A binder for this site on a PRD domain-containing protein from Enterococcus had to cover exposed nonpolar side chains while accommodating the many charged ones, mostly acidic, that lay among them. The surface was built from several helices and a long loop, and the binder was a nanobody (VHH).

Target sequence: MQLTEESQKILQSNPYKKELQEVVDYTAHLLEDKQIYPTDLQWTILINHLSEMVIREKEKRAILEVDPAMFSEVSEEAMLISQLVVKKVGELPKDEIYVLSIHFESAKQNEEEAK

Starting nanobody sequence: EVQLLESGGGEVQPGGSLRLSCAASGFTSPNDGMSWYRQAPGKQREWVSVIFPLDLTRYAESVKGRFTISRDNAKNTLYLQMSSLRAEDTAVYYCAKYVLTAPWSADYWGQGTLVTVKP

Co-folded model of the target and the binder:
Amino acid sequence: MQLTEESQKILQSNPYKKELQEVVDYTAHLLEDKQIYPTDLQWTILINHLSEMVIREKEKRAILEVDPAMFSEVSEEAMLISQLVVKKVGELPKDEIYVLSIHFESAKQNEEEAK
Amino acid sequence: EVQLLESGGGEVQPGGSLRLSCAASGFTSPNDGMSWYRQAPGKQREWVSVIFPLDLTRYAESVKGRFTISRDNAKNTLYLQMSSLRAEDTAVYYCAKYVLTAPWSADYWGQGTLVTVKP
């Protein structure tokens, strides 16, 4: 799958393109450093989520509180990456860290299968 | 507007099995998360299981190995296959849907379906 076509549409439609691009670049660098390689589909879903986070931060909207029990088995590594990326986006509630961590946990599991 | 309708509850003997369904209608996306919760009489609602995008699944410790969450995106339906049922599984079971393009929380809830495990 060509990540660039669908991900480019998401990037182009975001009203805060510069900020989103910076977050995506930061996230890609961090994942490479941790040897985590999302699939093309995982990247598309992640970029869409990052796009919504940037919008929420700029427009000062908060997500509702999440149930922490859903995230109790997320690895410490995925949670740390999530904390760093949320901080890069801006001032967002802790609940954003939980929700974003799922994207990194899913991508980490690619390592188990091949890499 | 998303509507969720649970079904498949009923009375079952200990050690028995049931399959719960949650039919979703309205705007839906295969990238949304969906989950099951339950509420026993006199207790707080508790999380049971979740299916995240790309079918990543997680379970509460009390149901691991006995319950399986799945979904059929073509039918917009979430399932909970319950086996080895115990009296403590007696509860009203609710499905919930999370929309990734809006605040990430359980945005939509069903009315619930009752599961009763009796000897």

Residues were numbered sequentially along each chain, not by an antibody scheme. At each step the nanobody was mutated and compared with the best design so far, termed the reference. All structures and effects came from calculations on the modelled interface, and none was measured in the laboratory.

In the starting model, nanobody residues W47, V50, F52 and Y98 surrounded target M70. Nanobody R58 and K64 formed salt bridges with target E105 and E73, respectively, while CDR3 rested against target I63, L64 and V99.

Step 1 introduced F52→I in CDR2, which was predicted to diminish binding greatly. The phenyl ring had lain against target M70, F71 and I102, whereas the isoleucine variant could not be placed reliably. A smaller, branched side chain probably could not fill this nonpolar patch as the ring had, despite being hydrophobic itself.

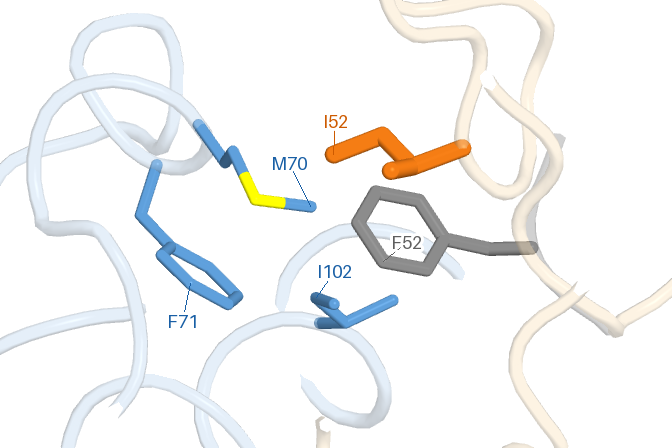
F52→I, with the old side chain in gray, the new one in orange and target M70, F71 and I102 in blue. Each close-up shows one of several predicted models, with close polar atoms joined by dashes; the description keeps to bonds found in a majority of the models.

In step 2, P30→R/N31→Q/L54→T improved predicted binding by a large margin, and the variant became the reference. In CDR2, L54 had touched target L41, Q42 and I45; T54 instead met target H103 and S106 and formed a hydrogen bond with the serine. In CDR1, position 30 had no consistent partner before or after, and Q31 lost the contact of N31 with target I45. A small hydroxyl-bearing residue plausibly suited the polar pair, although the three mutations were not separated here.

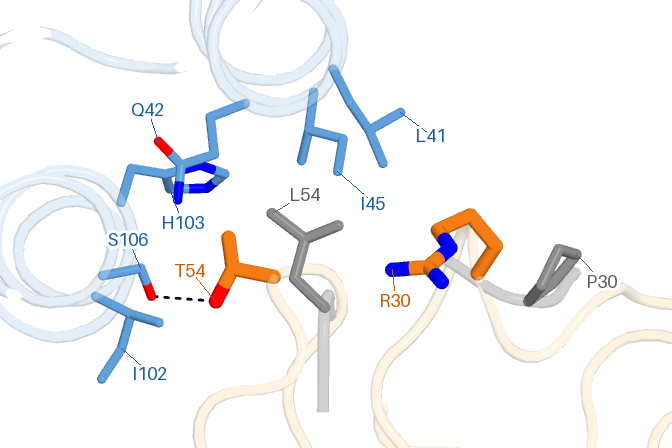
L54→T and P30→R, shown with target L41, Q42, I45, I102, H103 and S106.

Step 3 combined P53→G/T54→S/R58→G in CDR2, and predicted binding was sharply reduced. In the reference, P53 grazed target I45, T54 engaged target H103 and S106, and R58 paired with both target E73 and E105. The variant gave no dependable binding mode. Removal of the positive charge, loss of the threonine methyl group or loosening of the loop by two glycines could each have contributed.

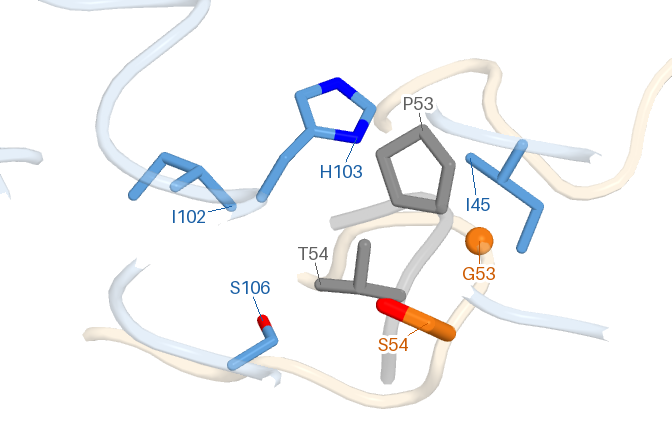
T54→S and P53→G overlaid on the earlier design's pose, with target I45, I102, H103 and S106.

The single mutation T54→F in step 4 was predicted to diminish binding. The phenylalanine left target H103 and S106 for L41, Q42 and I45, the partners of the original leucine. The nanobody shifted, and its Q31 also reached target I45. Both large hydrophobic residues had thus settled on the same alternative patch, which apparently did not make up for the hydrogen-bonded arrangement of threonine.

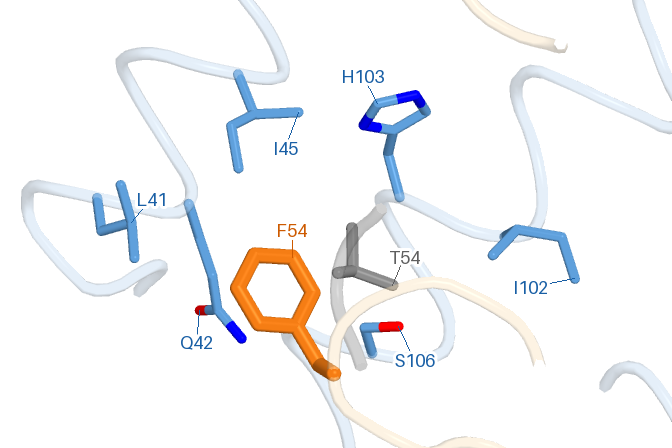
T54→F among target L41, Q42, I45, I102, H103 and S106.

With P103→M in CDR3, step 5 left predicted binding essentially unchanged. Proline had contacted target L64, and the longer methionine reached both I63 and L64. The added nonpolar contact brought no evident benefit, so the reference kept P103.

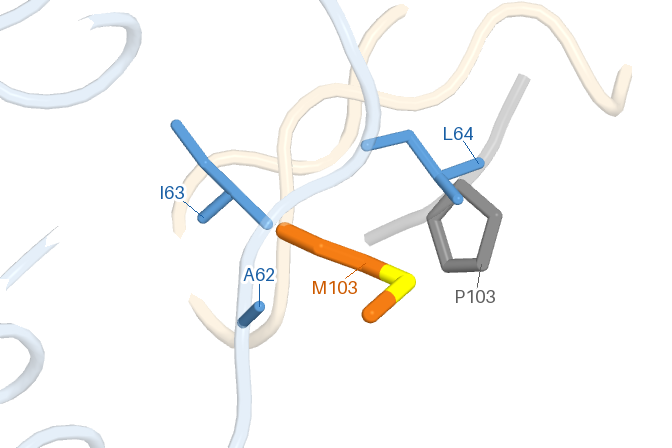
P103→M beside target A62, I63 and L64, with the old binder superposed on the new pose.

Step 6 tested L56→I in CDR2, and predicted binding was strongly reduced. Leucine had rested on target I102 and E105, but its isomer yielded no well-defined complex. Because the two have the same size and similar hydrophobicity, shape was the likely cause: branching next to the backbone may have disturbed the fit or the loop conformation.

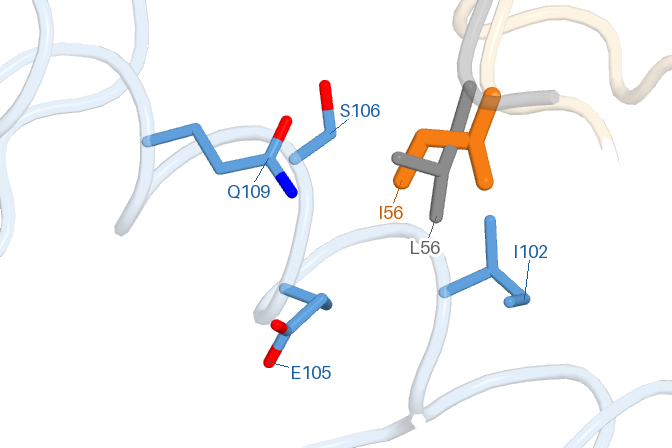
L56→I with target I102, E105, S106 and Q109.

In step 7, the CDR3 mutation D107→L was predicted to boost binding greatly and was carried forward. Aspartate had made no persistent contact, and leucine only brushed target L64, too little to explain the effect directly. The nanobody shifted, however, so that its framework Y37 formed a hydrogen bond with target D67 and its Q31 met target N48. Nanobody P103 left target L64, and nanobody E61 came near the similarly charged target E73. Removing a negative charge may have eased the approach to the acidic target loop bearing E65 and D67.

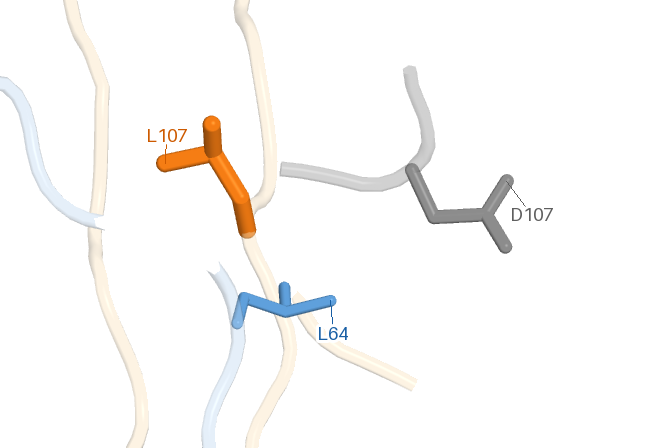
D107→L and target L64, with the old binder superposed on the new pose.

Step 8, F52→Y, caused a large reduction in predicted binding. The ring still lay against target F71 and I102, and its new hydroxyl bonded to the backbone of target M70, but nanobody Y37 lost its packing against that methionine. The cost of burying a polar group and disturbing neighboring contacts probably outweighed the added hydrogen bond.

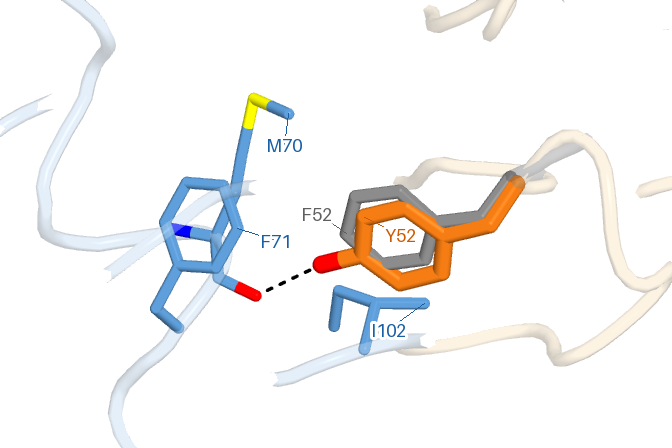
F52→Y next to target M70, F71 and I102.

For T54→R/L56→Q/S105→G in step 9, predicted binding was much reduced. No reliable arrangement was found to replace the contacts of T54 with target H103 and S106, or of L56 with target I102 and E105. In CDR3, S105 had touched target I63 and formed a hydrogen bond with the backbone of target L64. Added bulk and charge at 54, polarity at 56 and a missing hydroxyl at 105 were all possible causes.

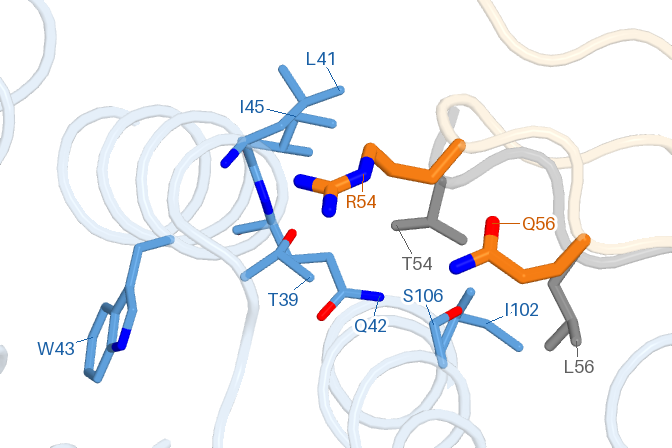
T54→R and L56→Q overlaid on the earlier design's pose, with target residues including L41, Q42, I45, I102 and S106.

Step 10 introduced L56→D/S105→I/A106→L, a combination predicted to diminish binding severely. The model could not settle on an orientation for this variant. Aspartate put a negative charge where leucine had adjoined target I102 and E105, and isoleucine lacked the hydroxyl that serine offered to the target L64 backbone. Nanobody A106, only lightly in contact with target L64, was also enlarged. The individual costs remained unresolved.

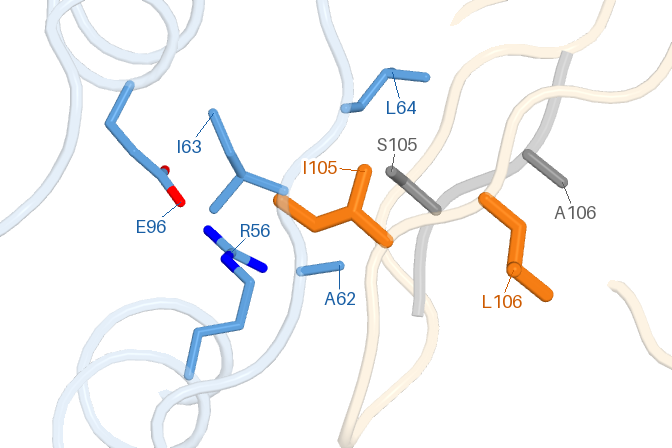
S105→I and A106→L with target R56, A62, I63, L64 and E96.

In step 11, F52→I was applied to the current reference, and predicted binding was again greatly reduced. The ring had been seated on target F71 and I102, and without it no trustworthy complex emerged. The preference for phenylalanine had therefore survived the mutations accepted since step 1.

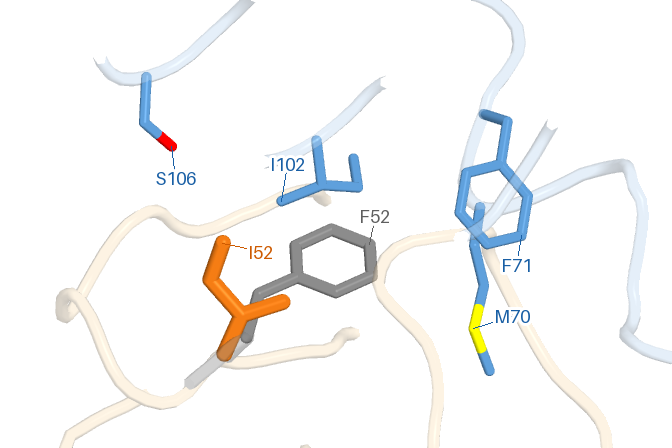
F52→I overlaid on the earlier design's pose, with target M70, F71, I102 and S106.

Step 12, L56→I/L100→P/P103→T, was predicted to diminish binding substantially. I56 kept target E105 but lost I102, which nanobody T54 now touched. P100 traded packing on target I63 for a backbone hydrogen bond to target H49, and position 103 went from contacting target R61 to skimming target R56. Nanobody W104 gained contact with target I63 and a backbone hydrogen bond with target L64, and nanobody E61 moved away from target E73. These gains evidently did not offset the losses, which included the bond from nanobody Y37 to target D67 and the salt bridge from nanobody R58 to target E105. Step 6 made L56→I a likely contributor.

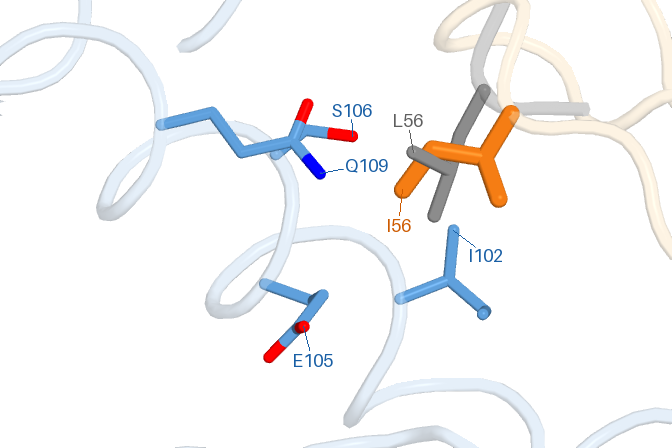
L56→I from the triple variant, with target I102, E105, S106 and Q109.

When step 13 combined T54→R/L56→D/A106→S, predicted binding was heavily reduced. The variant had no credible docked position. Arginine replaced the compact partner of target H103 and S106, while aspartate was presumably ill suited to both nonpolar I102 and acidic E105 on the target. Nanobody A106 had made only marginal contact with target L64, and the effect of its mutation was not isolated.

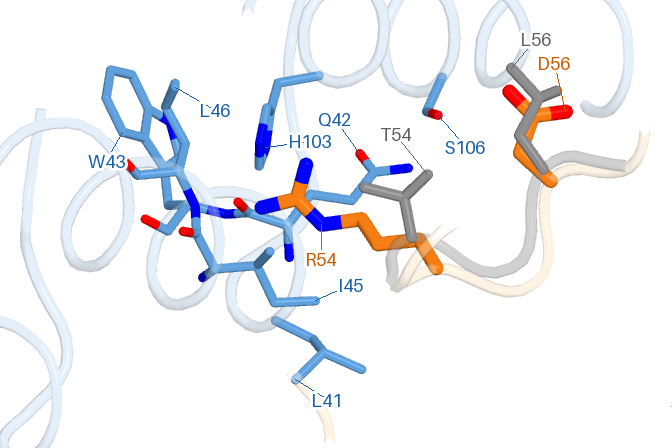
T54→R and L56→D overlaid on the earlier design's pose, with target residues including L41, Q42, I45, H103 and S106.

Step 14 placed S105→W/A106→H/L107→W in CDR3, which reduced predicted binding. H106 and W107 lay more fully against target L64 than their predecessors had. W105 reached target R56 and R61, giving up the serine's contact with target I63 and its hydrogen bond to the target L64 backbone. The extra aromatic surface seemed a poor exchange for that specific interaction, although any of the three mutations could have been responsible.

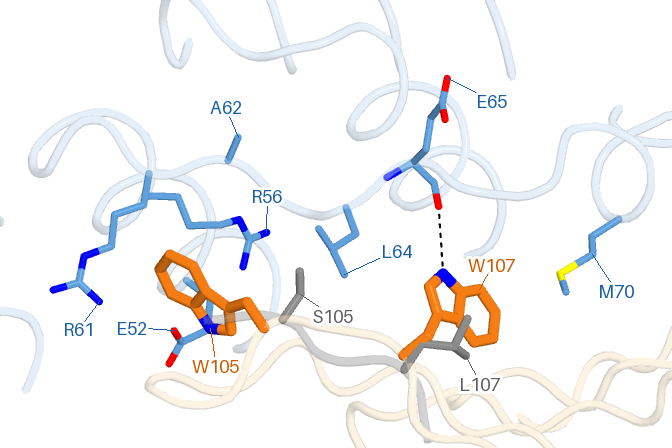
S105→W and L107→W with target E52, R56, R61, A62, L64, E65 and M70.

The mutations of step 15, S35→N/R58→Q/A106→L, were predicted to diminish binding sharply. S35 in CDR1 and A106 had sat at the fringes of target M70 and L64, respectively, and R58 had bridged target E73 and E105. No convincing complex was obtained. Neutral glutamine could not sustain those salt bridges, and the two enlarged side chains may have crowded the interface.

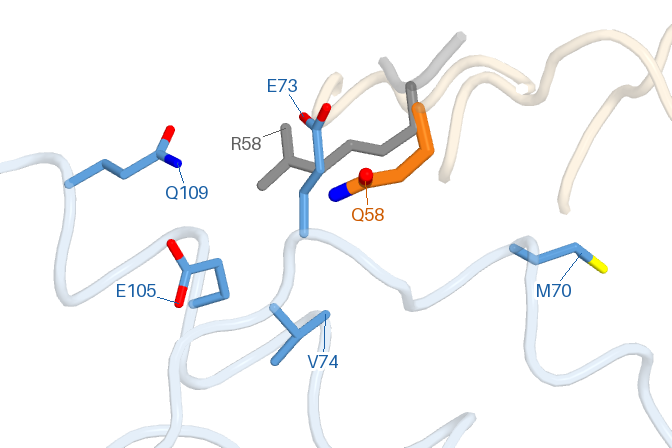
R58→Q with target M70, E73, V74, E105 and Q109.

In step 16, P103→Y improved predicted binding and entered the reference. Proline had by then been touching target R61, whereas tyrosine lay against target I55. In CDR1, R30 gained contact with target N48, and Q31 moved from that residue to pack against and hydrogen-bond with target H49. Nanobody R58 lost packing on target E73 but kept the salt bridge. The ring may have exploited a helical surface that methionine had not reached in step 5, although the two were tested in different backgrounds.

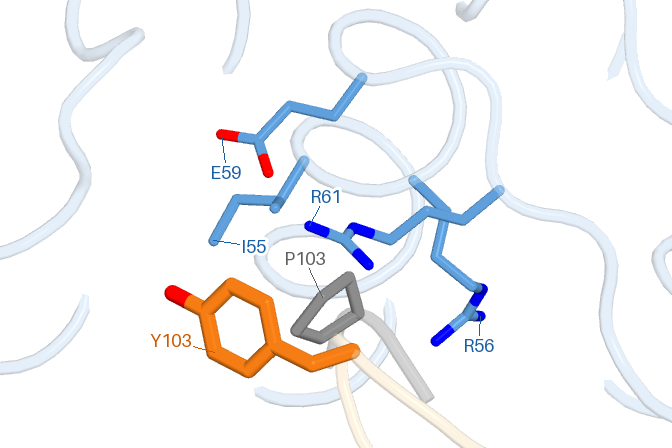
P103→Y with target I55, R56, E59 and R61.

After R30→Q in step 17, predicted binding was about the same, and R30 was retained. Arginine had formed a salt bridge with target E6 and touched target N48; glutamine kept the latter contact and added target I45. Either the new packing compensated for the lost charge pair, or that pair had contributed little.

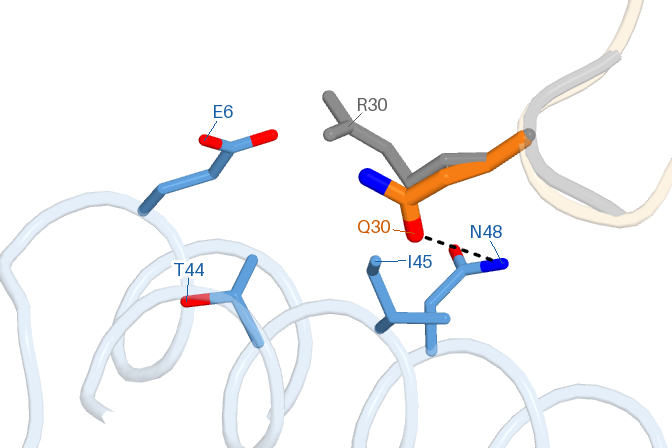
R30→Q with target E6, T44, I45 and N48.

The best design overall was that of step 16, carrying P30→R/N31→Q/L54→T/P103→Y/D107→L. Its predicted binding was greatly improved over the start, and its interface was modelled with confidence.

Final nanobody sequence: EVQLLESGGGEVQPGGSLRLSCAASGFTSRQDGMSWYRQAPGKQREWVSVIFPTDLTRYAESVKGRFTISRDNAKNTLYLQMSSLRAEDTAVYYCAKYVLTAYWSALYWGQGTLVTVKP

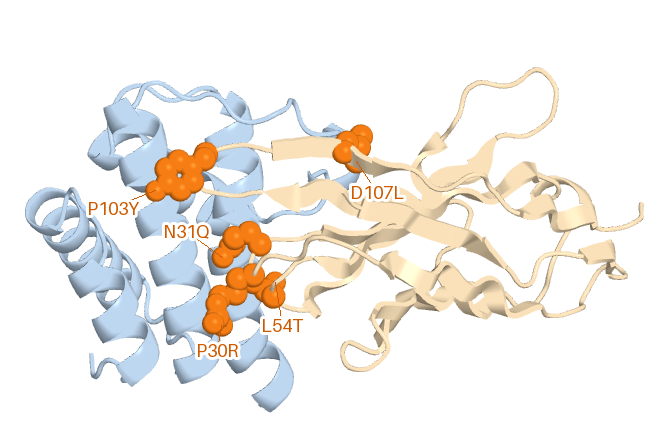
The whole final complex, with the target in pale blue, the nanobody in pale orange and side chains that differ from the start as orange spheres.

Taken together, the predictions favored a closely fitted nonpolar core over target M70, F71 and I102. This called for phenylalanine at nanobody position 52 and leucine at 56, alongside the unmutated Y37, W47 and V50. Around the core, they favored a small hydrogen-bonding threonine at 54 facing target H103 and S106, tyrosine at 103 against target I55, and leucine in place of aspartate at 107. The preferred models also kept a positive R58 between target E73 and E105 and a small polar S105 at the target L64 backbone, although these two were mutated only in combinations. Nanobody position 30 accepted either arginine or glutamine. The predictions argued against isoleucine or tyrosine at 52, isoleucine at 56 and bulk at 54, and, with less certain attribution, against polar residues at 56, loss of the charge at 58 and large aromatic side chains across 105 to 107.